# Building a Nanobody Interface Around a Tryptophan on Alba

The most distinctive feature of this site is a tryptophan, a broad aromatic surface that a binder can cover from several directions. It belongs to Alba, an archaeal DNA/RNA-binding protein, here from Candidatus Bathyarchaeota. The binder is a nanobody. Structures and affinity changes alike come from computation, and no experiment has tested them.

Target sequence: MGSQLDTIKVGKKEVWAYVTACITSFNSGCKELTIRARGDAISKAVDVVNSLERSFLKKIDIKDIKISSDELEDGDKKIWKSAIEIRIAIS

Starting nanobody: QVQLVESGGGLVQPGGSLRLSCAASGFTSGVYLMAWFRQAPGKEREGVSWLAISDGTKTYVDSVKDRFTISRHNANNTVYLQMNMLKPEDTAIYYCAAIEFSYRGGSLSETFYWGQGTQVTVSS

Backbone model:
Amino acid sequence: MGSQLDTIKVGKKEVWAYVTACITSFNSGCKELTIRARGDAISKAVDVVNSLERSFLKKIDIKDIKISSDELEDGDKKIWKSAIEIRIAIS
Amino acid sequence: QVQLVESGGGLVQPGGSLRLSCAASGFTSGVYLMAWFRQAPGKEREGVSWLAISDGTKTYVDSVKDRFTISRHNANNTVYLQMNMLKPEDTAIYYCAAIEFSYRGGSLSETFYWGQGTQVTVSS
């Protein structure tokens, strides 16, 4: 269960924090990133991807977009949240 | 409105150092990312270094890692780029940039501010 170097999970931080994380990952040599978000963070994930090209000033290719329903445990019960996964690359 | 004024450019020998400054004025509360970009003759403008204002996170393009350092003075809204071990390939016009993010009606609004640039020339 280690961290995924190519995955950025969008949560409660501001858009620019995730944009900066993407730029950092690309600057560290990553060629592709996966942006994941659930529920209310989905809109923010799209904003991160869309603003990245301008902030990094590099062409960003969207390779894939998947939507899903993630099963999570909340104590002794299960809940489901809508989720998005956006795979992006620099060229 | 936000205004960015760069200074500190000049002619330097390979291996030398320069410190660029970006004096920023007119900020209210929306500027969250400061950056340095550069444009070499015949090339497209490219990012060099980024500083997230909110938490101080810094990143650099690979070609300048360990040679360039971005920093900010808390008191005067001045952003710096310390450039060490300069190479002829670093010759470019260097631009300070600021990115303001805001939301209106659920839509992200971005304003990108550029300085006028300062010339850095690395030549023997």

The tryptophan is the target's Trp16. Nearby on the target's helices lie Thr20, Ile23, Thr24 and Asn27, then Asp47, Ser51 and Arg54; Leu57 sits in a loop. In the starting nanobody, Tyr32 (CDR1) and Phe101 (CDR3) pack on Trp16. Trp50 (CDR2) fills a space by Ile23 and Phe56, Thr59 (CDR2) hydrogen-bonds to Asn27, and Glu110 (CDR3) forms a salt bridge with Arg54. Each candidate below changes two binder residues of the working design, the best one so far.

## Leu33Ile and Glu110Ser

Leu33, in CDR1, only grazes the target's Thr20 and Ser55. Glu110 does more: it hydrogen-bonds to Ser51, packs against it, and pairs with Arg54. How does the candidate fare? Predicted affinity is far lower, so the working design stands. The model settles on no reliable placement for either new residue, so contacts cannot be compared. A plausible factor is that serine has no charge to offer Arg54.

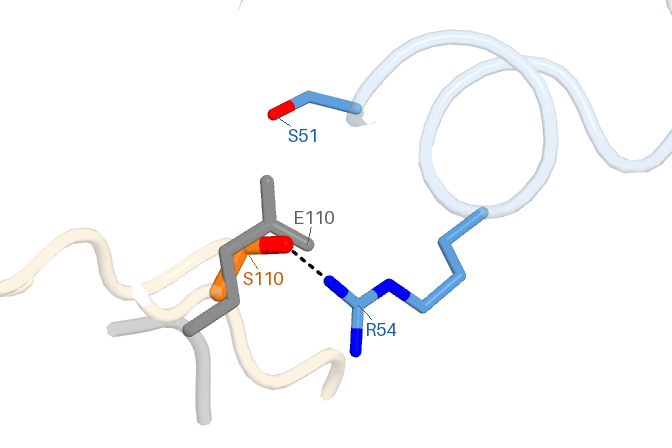
Glu110Ser near the target's Ser51 and Arg54, with the old side chain in gray, the new one in orange and target residues in blue. Only one of the repeated predictions is pictured each time, with dashes for its possible hydrogen bonds; the discussion ignores those that don't recur across predictions.

## Tyr32Ile and Thr59Ala

Tyr32 packs on Trp16, while Thr59 packs on Ile23 and Thr24 and hydrogen-bonds to Asn27. The pair of mutations is predicted to diminish binding severely, and neither is kept. Ile32 now just brushes Trp16, Ala59 keeps only Thr24, and the binder's Ala52 loses Thr20. Alanine has no hydroxyl, which probably accounts for the missing hydrogen bond.

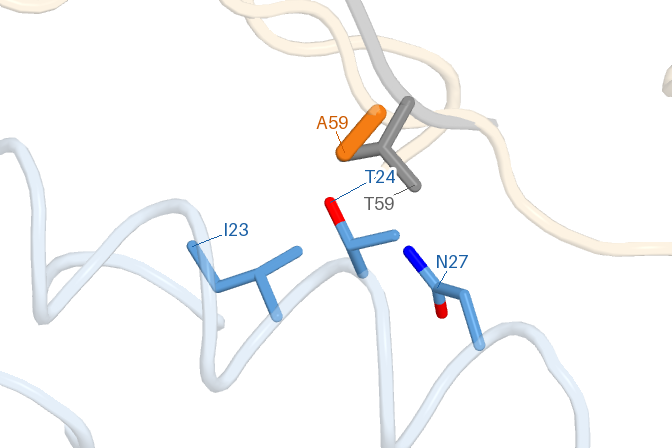
Thr59Ala beside the target's Ile23, Thr24 and Asn27.

## Tyr32Ile and Phe101Arg

Here both aromatic residues that pack on Trp16 change at once. The candidate is expected to reduce affinity greatly, and the working design is unchanged. Neither new side chain has a trustworthy modelled position. Losing two aromatic rings beside a tryptophan is a likely cost, though the pairing hides each mutation's share.

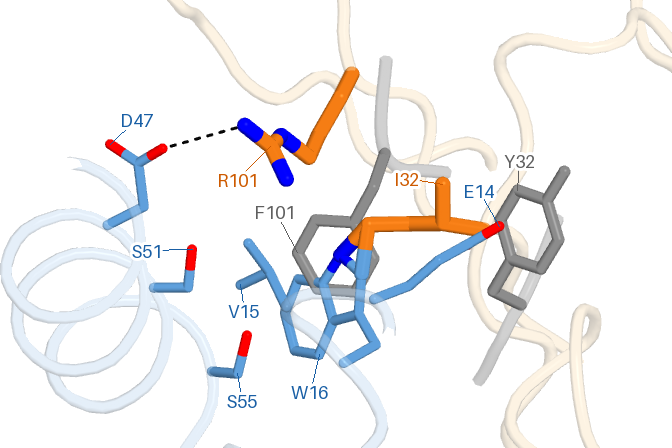
Tyr32Ile and Phe101Arg, drawn with the target's Glu14, Val15, Trp16, Asp47, Ser51 and Ser55.

## Leu33Ile and Leu108Phe

Leu33Ile returns with a different partner. Leu33 still only grazes Thr20 and Ser55; Leu108, in CDR3, packs on Asp47. This candidate is predicted to boost binding, and both mutations enter the working design. Ile33 packs on Trp16, and Phe108 reaches Val15, Asp47 and Ser51. Val31 also gains Trp16 and Glu110 gains a hydrogen bond to Ser55, while Tyr32 leaves Trp16. Phenylalanine's larger surface may explain the wider CDR3 contact.

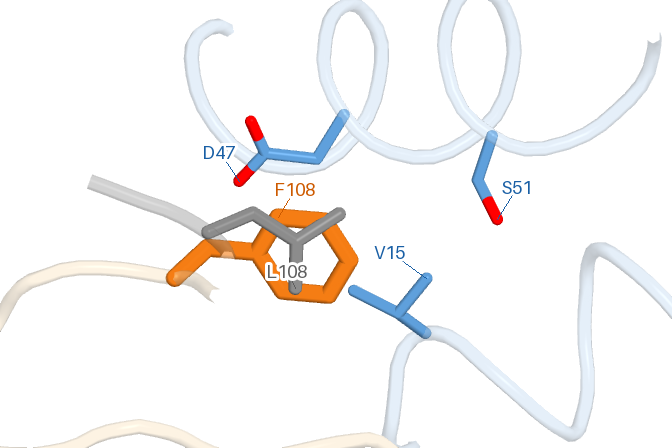
Leu108Phe with the target's Val15, Asp47 and Ser51.

## Ile33Tyr and Phe101Ser

Ile33 now packs on Trp16, and Phe101 covers both Val15 and Trp16. Replacing them is expected to hurt badly, so both originals remain. Tyr33 packs on Thr20 instead, Ser101 holds no steady contact, and Glu110 loses its hydrogen bond to Ser55. Serine is probably too small to replace phenylalanine's packing, but the part played by Tyr33 cannot be separated.

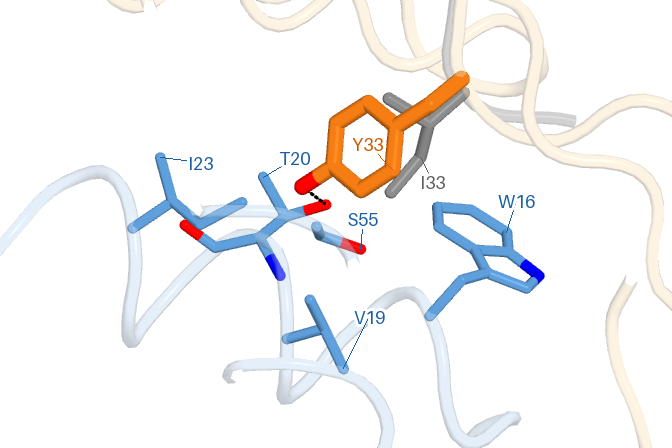
Ile33Tyr with the target's Trp16, Val19, Thr20, Ile23 and Ser55.

## Ala52His and Asp55Leu

These two CDR2 residues, one tiny and one acidic, both pack on Trp16. Predicted affinity is lower with the replacements, and the working design keeps Ala52 and Asp55. His52 merely skims Glu14 and Trp16, and Leu55 finds no stable partner. Ser54 also loses Trp16, Phe101 loses Val15, and Glu110 loses its bond to Ser55. Histidine's extra bulk may fit poorly where alanine sat.

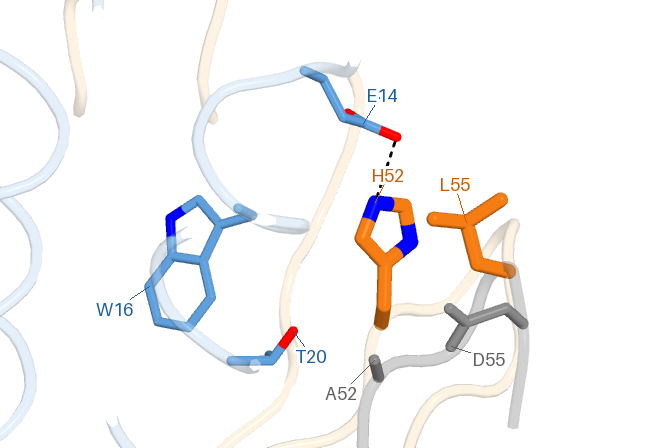
Ala52His and Asp55Leu around the target's Glu14, Trp16 and Thr20.

## Val31Thr and Glu110Asp

Val31 (CDR1) packs on Trp16. Glu110 hydrogen-bonds to Ser51 and Ser55, packs on Ser51, and forms the salt bridge with Arg54. The candidate is expected to enhance affinity, and both mutations are carried forward. Thr31 still packs on Trp16; Asp110 keeps the Ser51 hydrogen bond and the salt bridge but gives up Ser55. Elsewhere, Tyr103 gains a hydrogen bond to the backbone of Val15, and Trp114 packs on Leu57. Aspartate preserves the negative charge, which likely explains why the salt bridge survives.

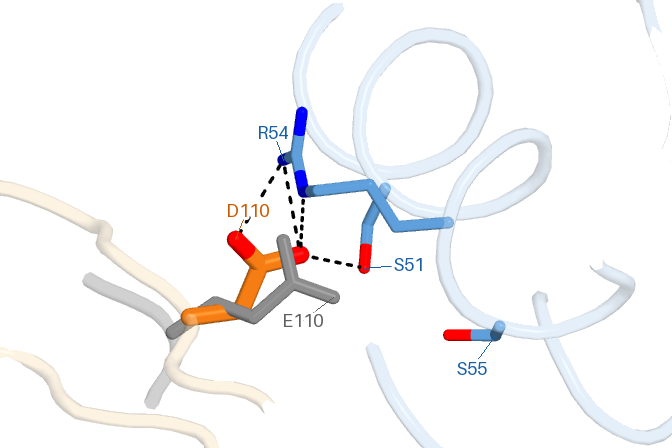
Glu110Asp facing the target's Ser51, Arg54 and Ser55.

## Ser54Phe and Thr57Leu

Both mutations enlarge CDR2 residues: Ser54 packs on Trp16 and Thr57 on Thr20. The result is expected to reduce affinity, so neither is adopted. Yet Phe54 still packs on Trp16 and Leu57 of the binder still packs on Thr20. The one listed loss is Tyr103's hydrogen bond to the backbone of Val15, and the contacts do not fully explain the decline.

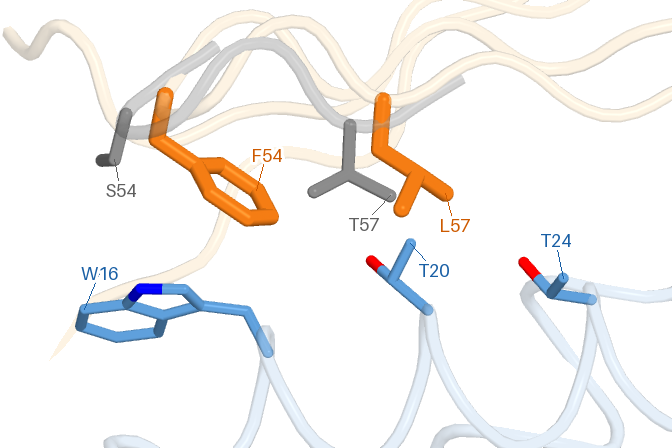
Ser54Phe and Thr57Leu near the target's Trp16, Thr20 and Thr24.

## Phe101Ala and Asp110Gln

Phe101 packs on Val15 and Trp16; Asp110 hydrogen-bonds to Ser51 and forms a salt bridge with Arg54. The double change is predicted to diminish binding strongly, leaving the working design intact. Ala101 keeps Trp16 but not Val15. Gln110 keeps the Ser51 hydrogen bond and packs on Ser51 and Arg54. Thr59 and Ile99 gain contacts, while Ser54, Asp55 and Tyr103 lose some. Glutamine is neutral, so the lost salt bridge is a probable cost, alongside the lost aromatic ring.

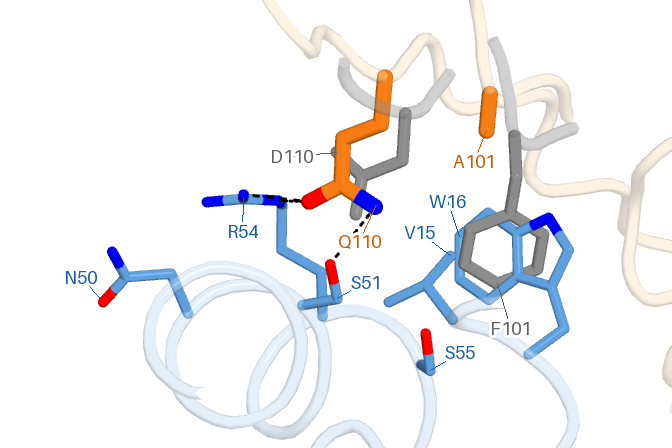
Phe101Ala and Asp110Gln with the target's Val15, Trp16, Asn50, Ser51, Arg54 and Ser55.

## Thr59His and Phe108Asn

Thr59 packs on Ile23 and Thr24 and hydrogen-bonds to Asn27; Phe108 packs on Val15, Asp47 and Ser51. Changing both is expected to hurt a great deal, and the working design stays put. No dependable arrangement emerges for His59 or Asn108. Asparagine is smaller and more polar than phenylalanine, so lost packing is one possible reason.

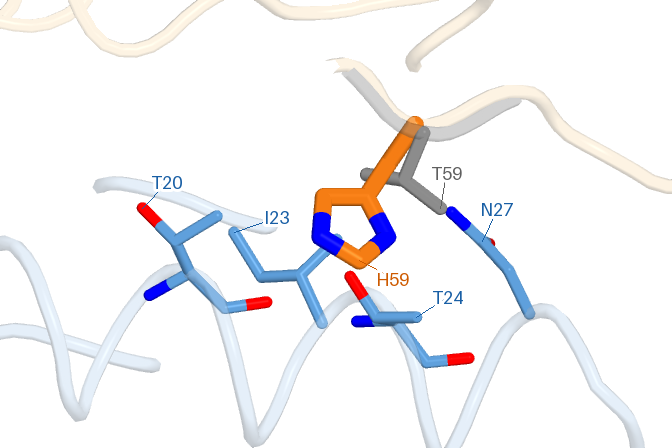
Thr59His laid onto the earlier design's pose, with the target's Thr20, Ile23, Thr24 and Asn27.

## Ser54Arg and Asp110Ile

Ser54 packs on Trp16, and Asp110 holds Ser51 and Arg54 as before. With both replaced, predicted affinity is much lower, and the changes are dropped. The model is unsure where either new side chain goes. Isoleucine can neither pair with Arg54's charge nor hydrogen-bond through its side chain, a likely handicap, though Arg54 of the binder may contribute too.

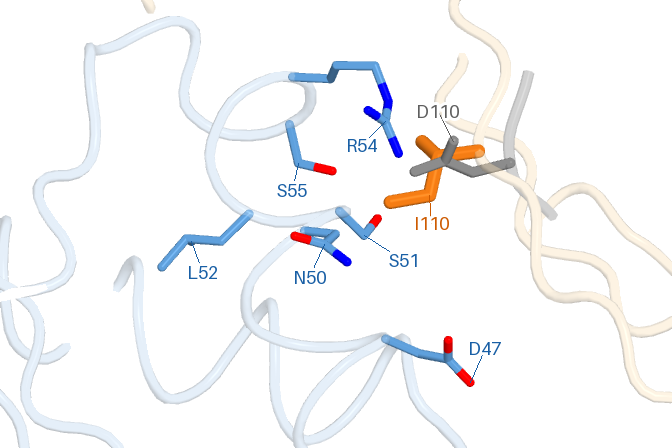
Asp110Ile laid onto the earlier design's pose, with the target's Asp47, Asn50, Ser51, Leu52, Arg54 and Ser55.

## Ile99Phe and Phe101Leu

Ile99 (CDR3) packs on Ser55, and Phe101 on Val15 and Trp16. Swapping in these hydrophobic alternatives is predicted to diminish binding, so the working design does not change. Phe99 adds Arg54 to its Ser55 contact, but Leu101 touches only Trp16, and Tyr103 loses its hydrogen bond to Val15's backbone. Leucine lacks an aromatic ring, which may make it a weaker partner here.

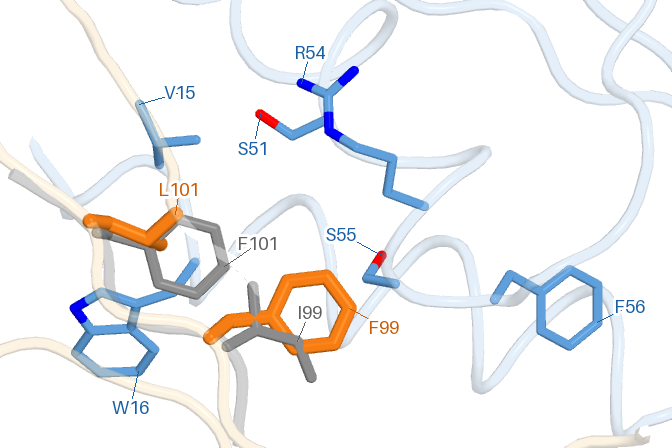
Ile99Phe and Phe101Leu among the target's Val15, Trp16, Ser51, Arg54, Ser55 and Phe56.

## Tyr32Asn and Ser54Gly

Since Phe108 arrived, Tyr32 has had no steady target contact. Ser54 packs on Trp16. This candidate's predicted affinity is higher, and both mutations join the working design. Asn32 packs on Trp16, whereas Gly54 scarcely meets it. Ala52 gains Thr20, and Phe101 gains Val19 and Ser51. Against that, Thr59 loses Ile23, Tyr103 loses its bond to Val15's backbone, and Asp110 loses its hydrogen bond to Ser51. Phe101's broader packing may help, but such a mixed balance does not settle the cause.

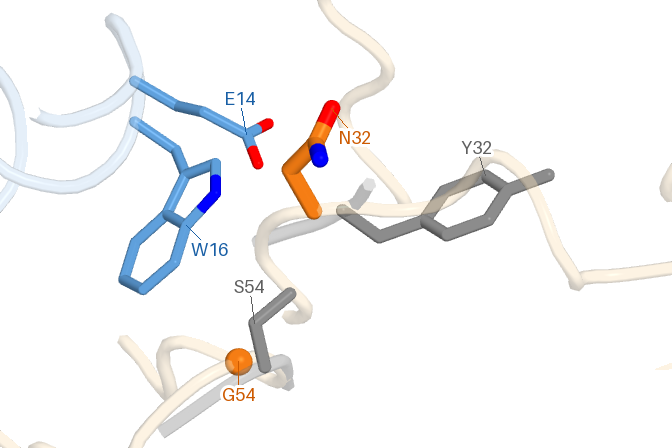
Tyr32Asn and Ser54Gly beside the target's Glu14 and Trp16.

## Trp50Ser and Ile99Gln

Trp50 packs on Ile23 and Phe56 and hydrogen-bonds to the backbone of Ser55; Ile99 packs on Ser55. The candidate is expected to reduce affinity sharply, and both residues are retained. Ser50 barely reaches Ile23. Gln99 keeps Ser55 and adds a hydrogen bond to Ser51's backbone, but Asn32 and Ile33 leave Trp16 and Arg45 leaves Leu57. Serine is likely too small to fill tryptophan's place.

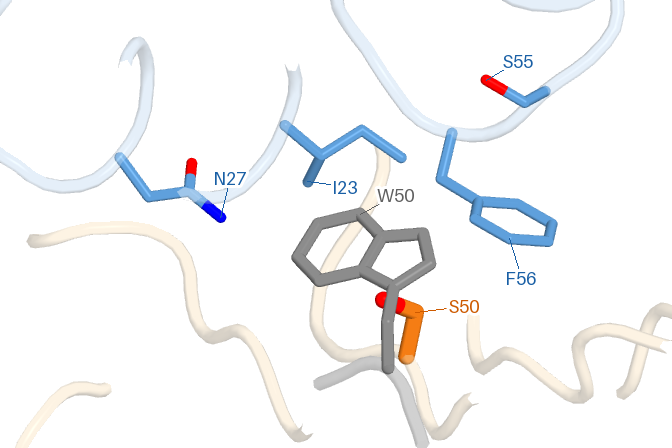
Trp50Ser with the target's Ile23, Asn27, Ser55 and Phe56.

## Asn32Phe and Phe101Glu

Asn32 packs on Trp16; Phe101 packs on Val15, Trp16, Val19 and Ser51. Predicted affinity falls steeply with both mutations, so they are set aside. Phe32 has no lasting contact. Glu101 still packs on Trp16 and hydrogen-bonds to its backbone, but sits near Glu14, and Tyr103 loses Val15 and Asp47. Repulsion between the two negative charges is a reasonable suspect.

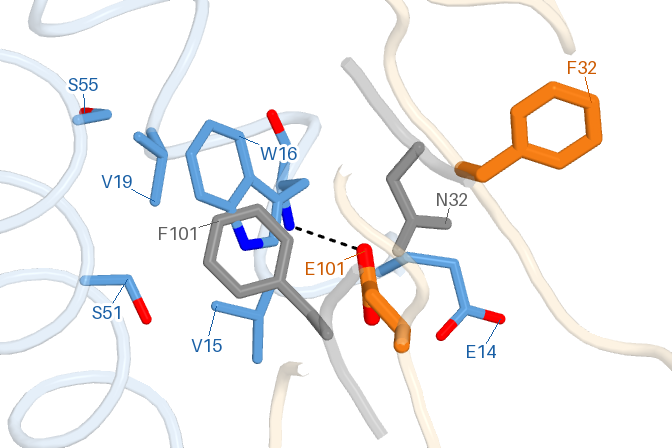
Asn32Phe and Phe101Glu with the target's Glu14, Val15, Trp16, Val19, Ser51 and Ser55.

## Thr59Tyr and Tyr103Phe

Thr59 packs on Thr24 and hydrogen-bonds to Asn27; Tyr103 (CDR3) packs on Val15 and Asp47 and hydrogen-bonds to Asp47. This pair is expected to hurt severely and is not adopted. Tyr59 packs widely, on Ile23, Phe26, Asn27 and Phe56, but loses the hydrogen bond. Phe103 has no steady contact, Tyr60's backbone releases Asn27, and Phe101 loses Val15 and Val19. Phenylalanine lacks tyrosine's hydroxyl, consistent with the lost bond to Asp47.

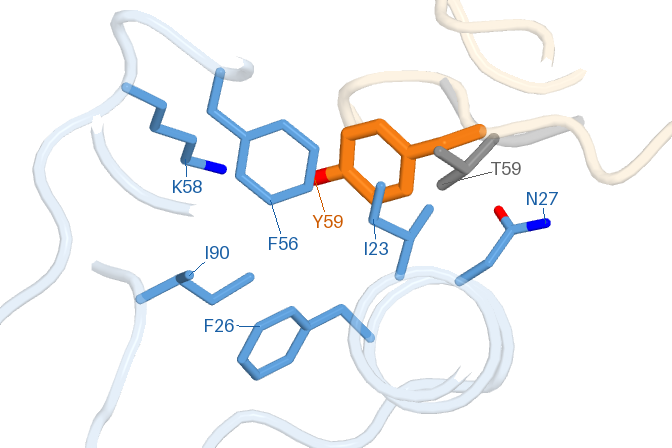
Thr59Tyr, with the old binder laid onto the new pose, near the target's Ile23, Phe26, Asn27, Phe56, Lys58 and Ile90.

## Asp55Val and Thr59Ser

Asp55 packs on Trp16, and Thr59 again serves Thr24 and Asn27. The two mutations are predicted to diminish binding greatly, so the working design remains. Ser59 retains both contacts and adds a hydrogen bond to Thr24. Val55 only grazes Trp16 and Ala17, and Ala52 loses Trp16, although Ile53's backbone gains a hydrogen bond there. Weaker coverage of Trp16 may matter, but the contacts do not explain so large a drop.

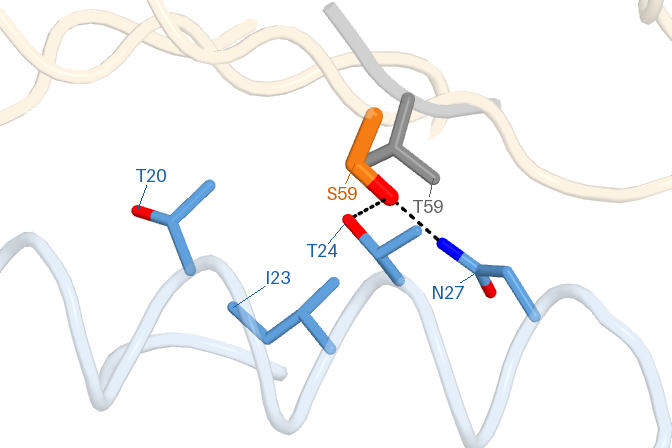
Thr59Ser near the target's Thr20, Ile23, Thr24 and Asn27.

## The final design

The best design overall carries Val31Thr, Tyr32Asn, Leu33Ile, Ser54Gly, Leu108Phe and Glu110Asp. Its predicted affinity is far higher than that of the starting nanobody.

Final nanobody: QVQLVESGGGLVQPGGSLRLSCAASGFTSGTNIMAWFRQAPGKEREGVSWLAIGDGTKTYVDSVKDRFTISRHNANNTVYLQMNMLKPEDTAIYYCAAIEFSYRGGSFSDTFYWGQGTQVTVSS

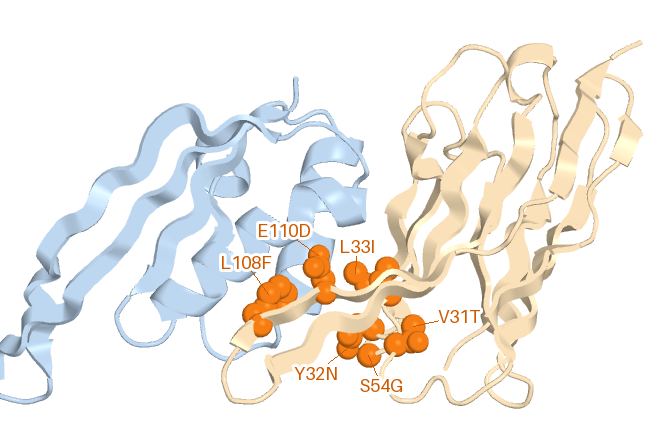
The whole final complex, with the target in pale blue, the binder in pale orange and the side chains that differ from the start as orange spheres.

## What this target wants from a binder

The predictions favor close, shared coverage of the target's Trp16. Phe101 is central: arginine, serine, alanine, leucine and glutamate all fare worse there, always alongside another mutation. Keep an aromatic ring at 101. Around it, Asn32, Ile33, Ala52 and Asp55 also pack on Trp16; bulkier or greasier substitutes at 52 and 55 have not helped in the pairs tried.

Opposite Arg54, position 110 needs a negative charge. Aspartate appears in a better design, while serine, glutamine and isoleucine all appear in far worse ones. Phenylalanine at 108 suits the patch of Val15, Asp47 and Ser51, and Tyr103 adds a hydrogen bond to Asp47 worth preserving.

On the other side, keep Trp50 for Ile23 and Phe56, and Thr59 for Thr24 and Asn27. Alanine, histidine, tyrosine and even serine at 59 all accompany large predicted losses, though partner mutations blur the blame. At 54, glycine is accepted, whereas phenylalanine and arginine come with losses.

Because the mutations arrive in pairs, these remain leanings rather than rules. The broadest is to avoid trading a well-placed ring or charge for a side chain that cannot do the same job.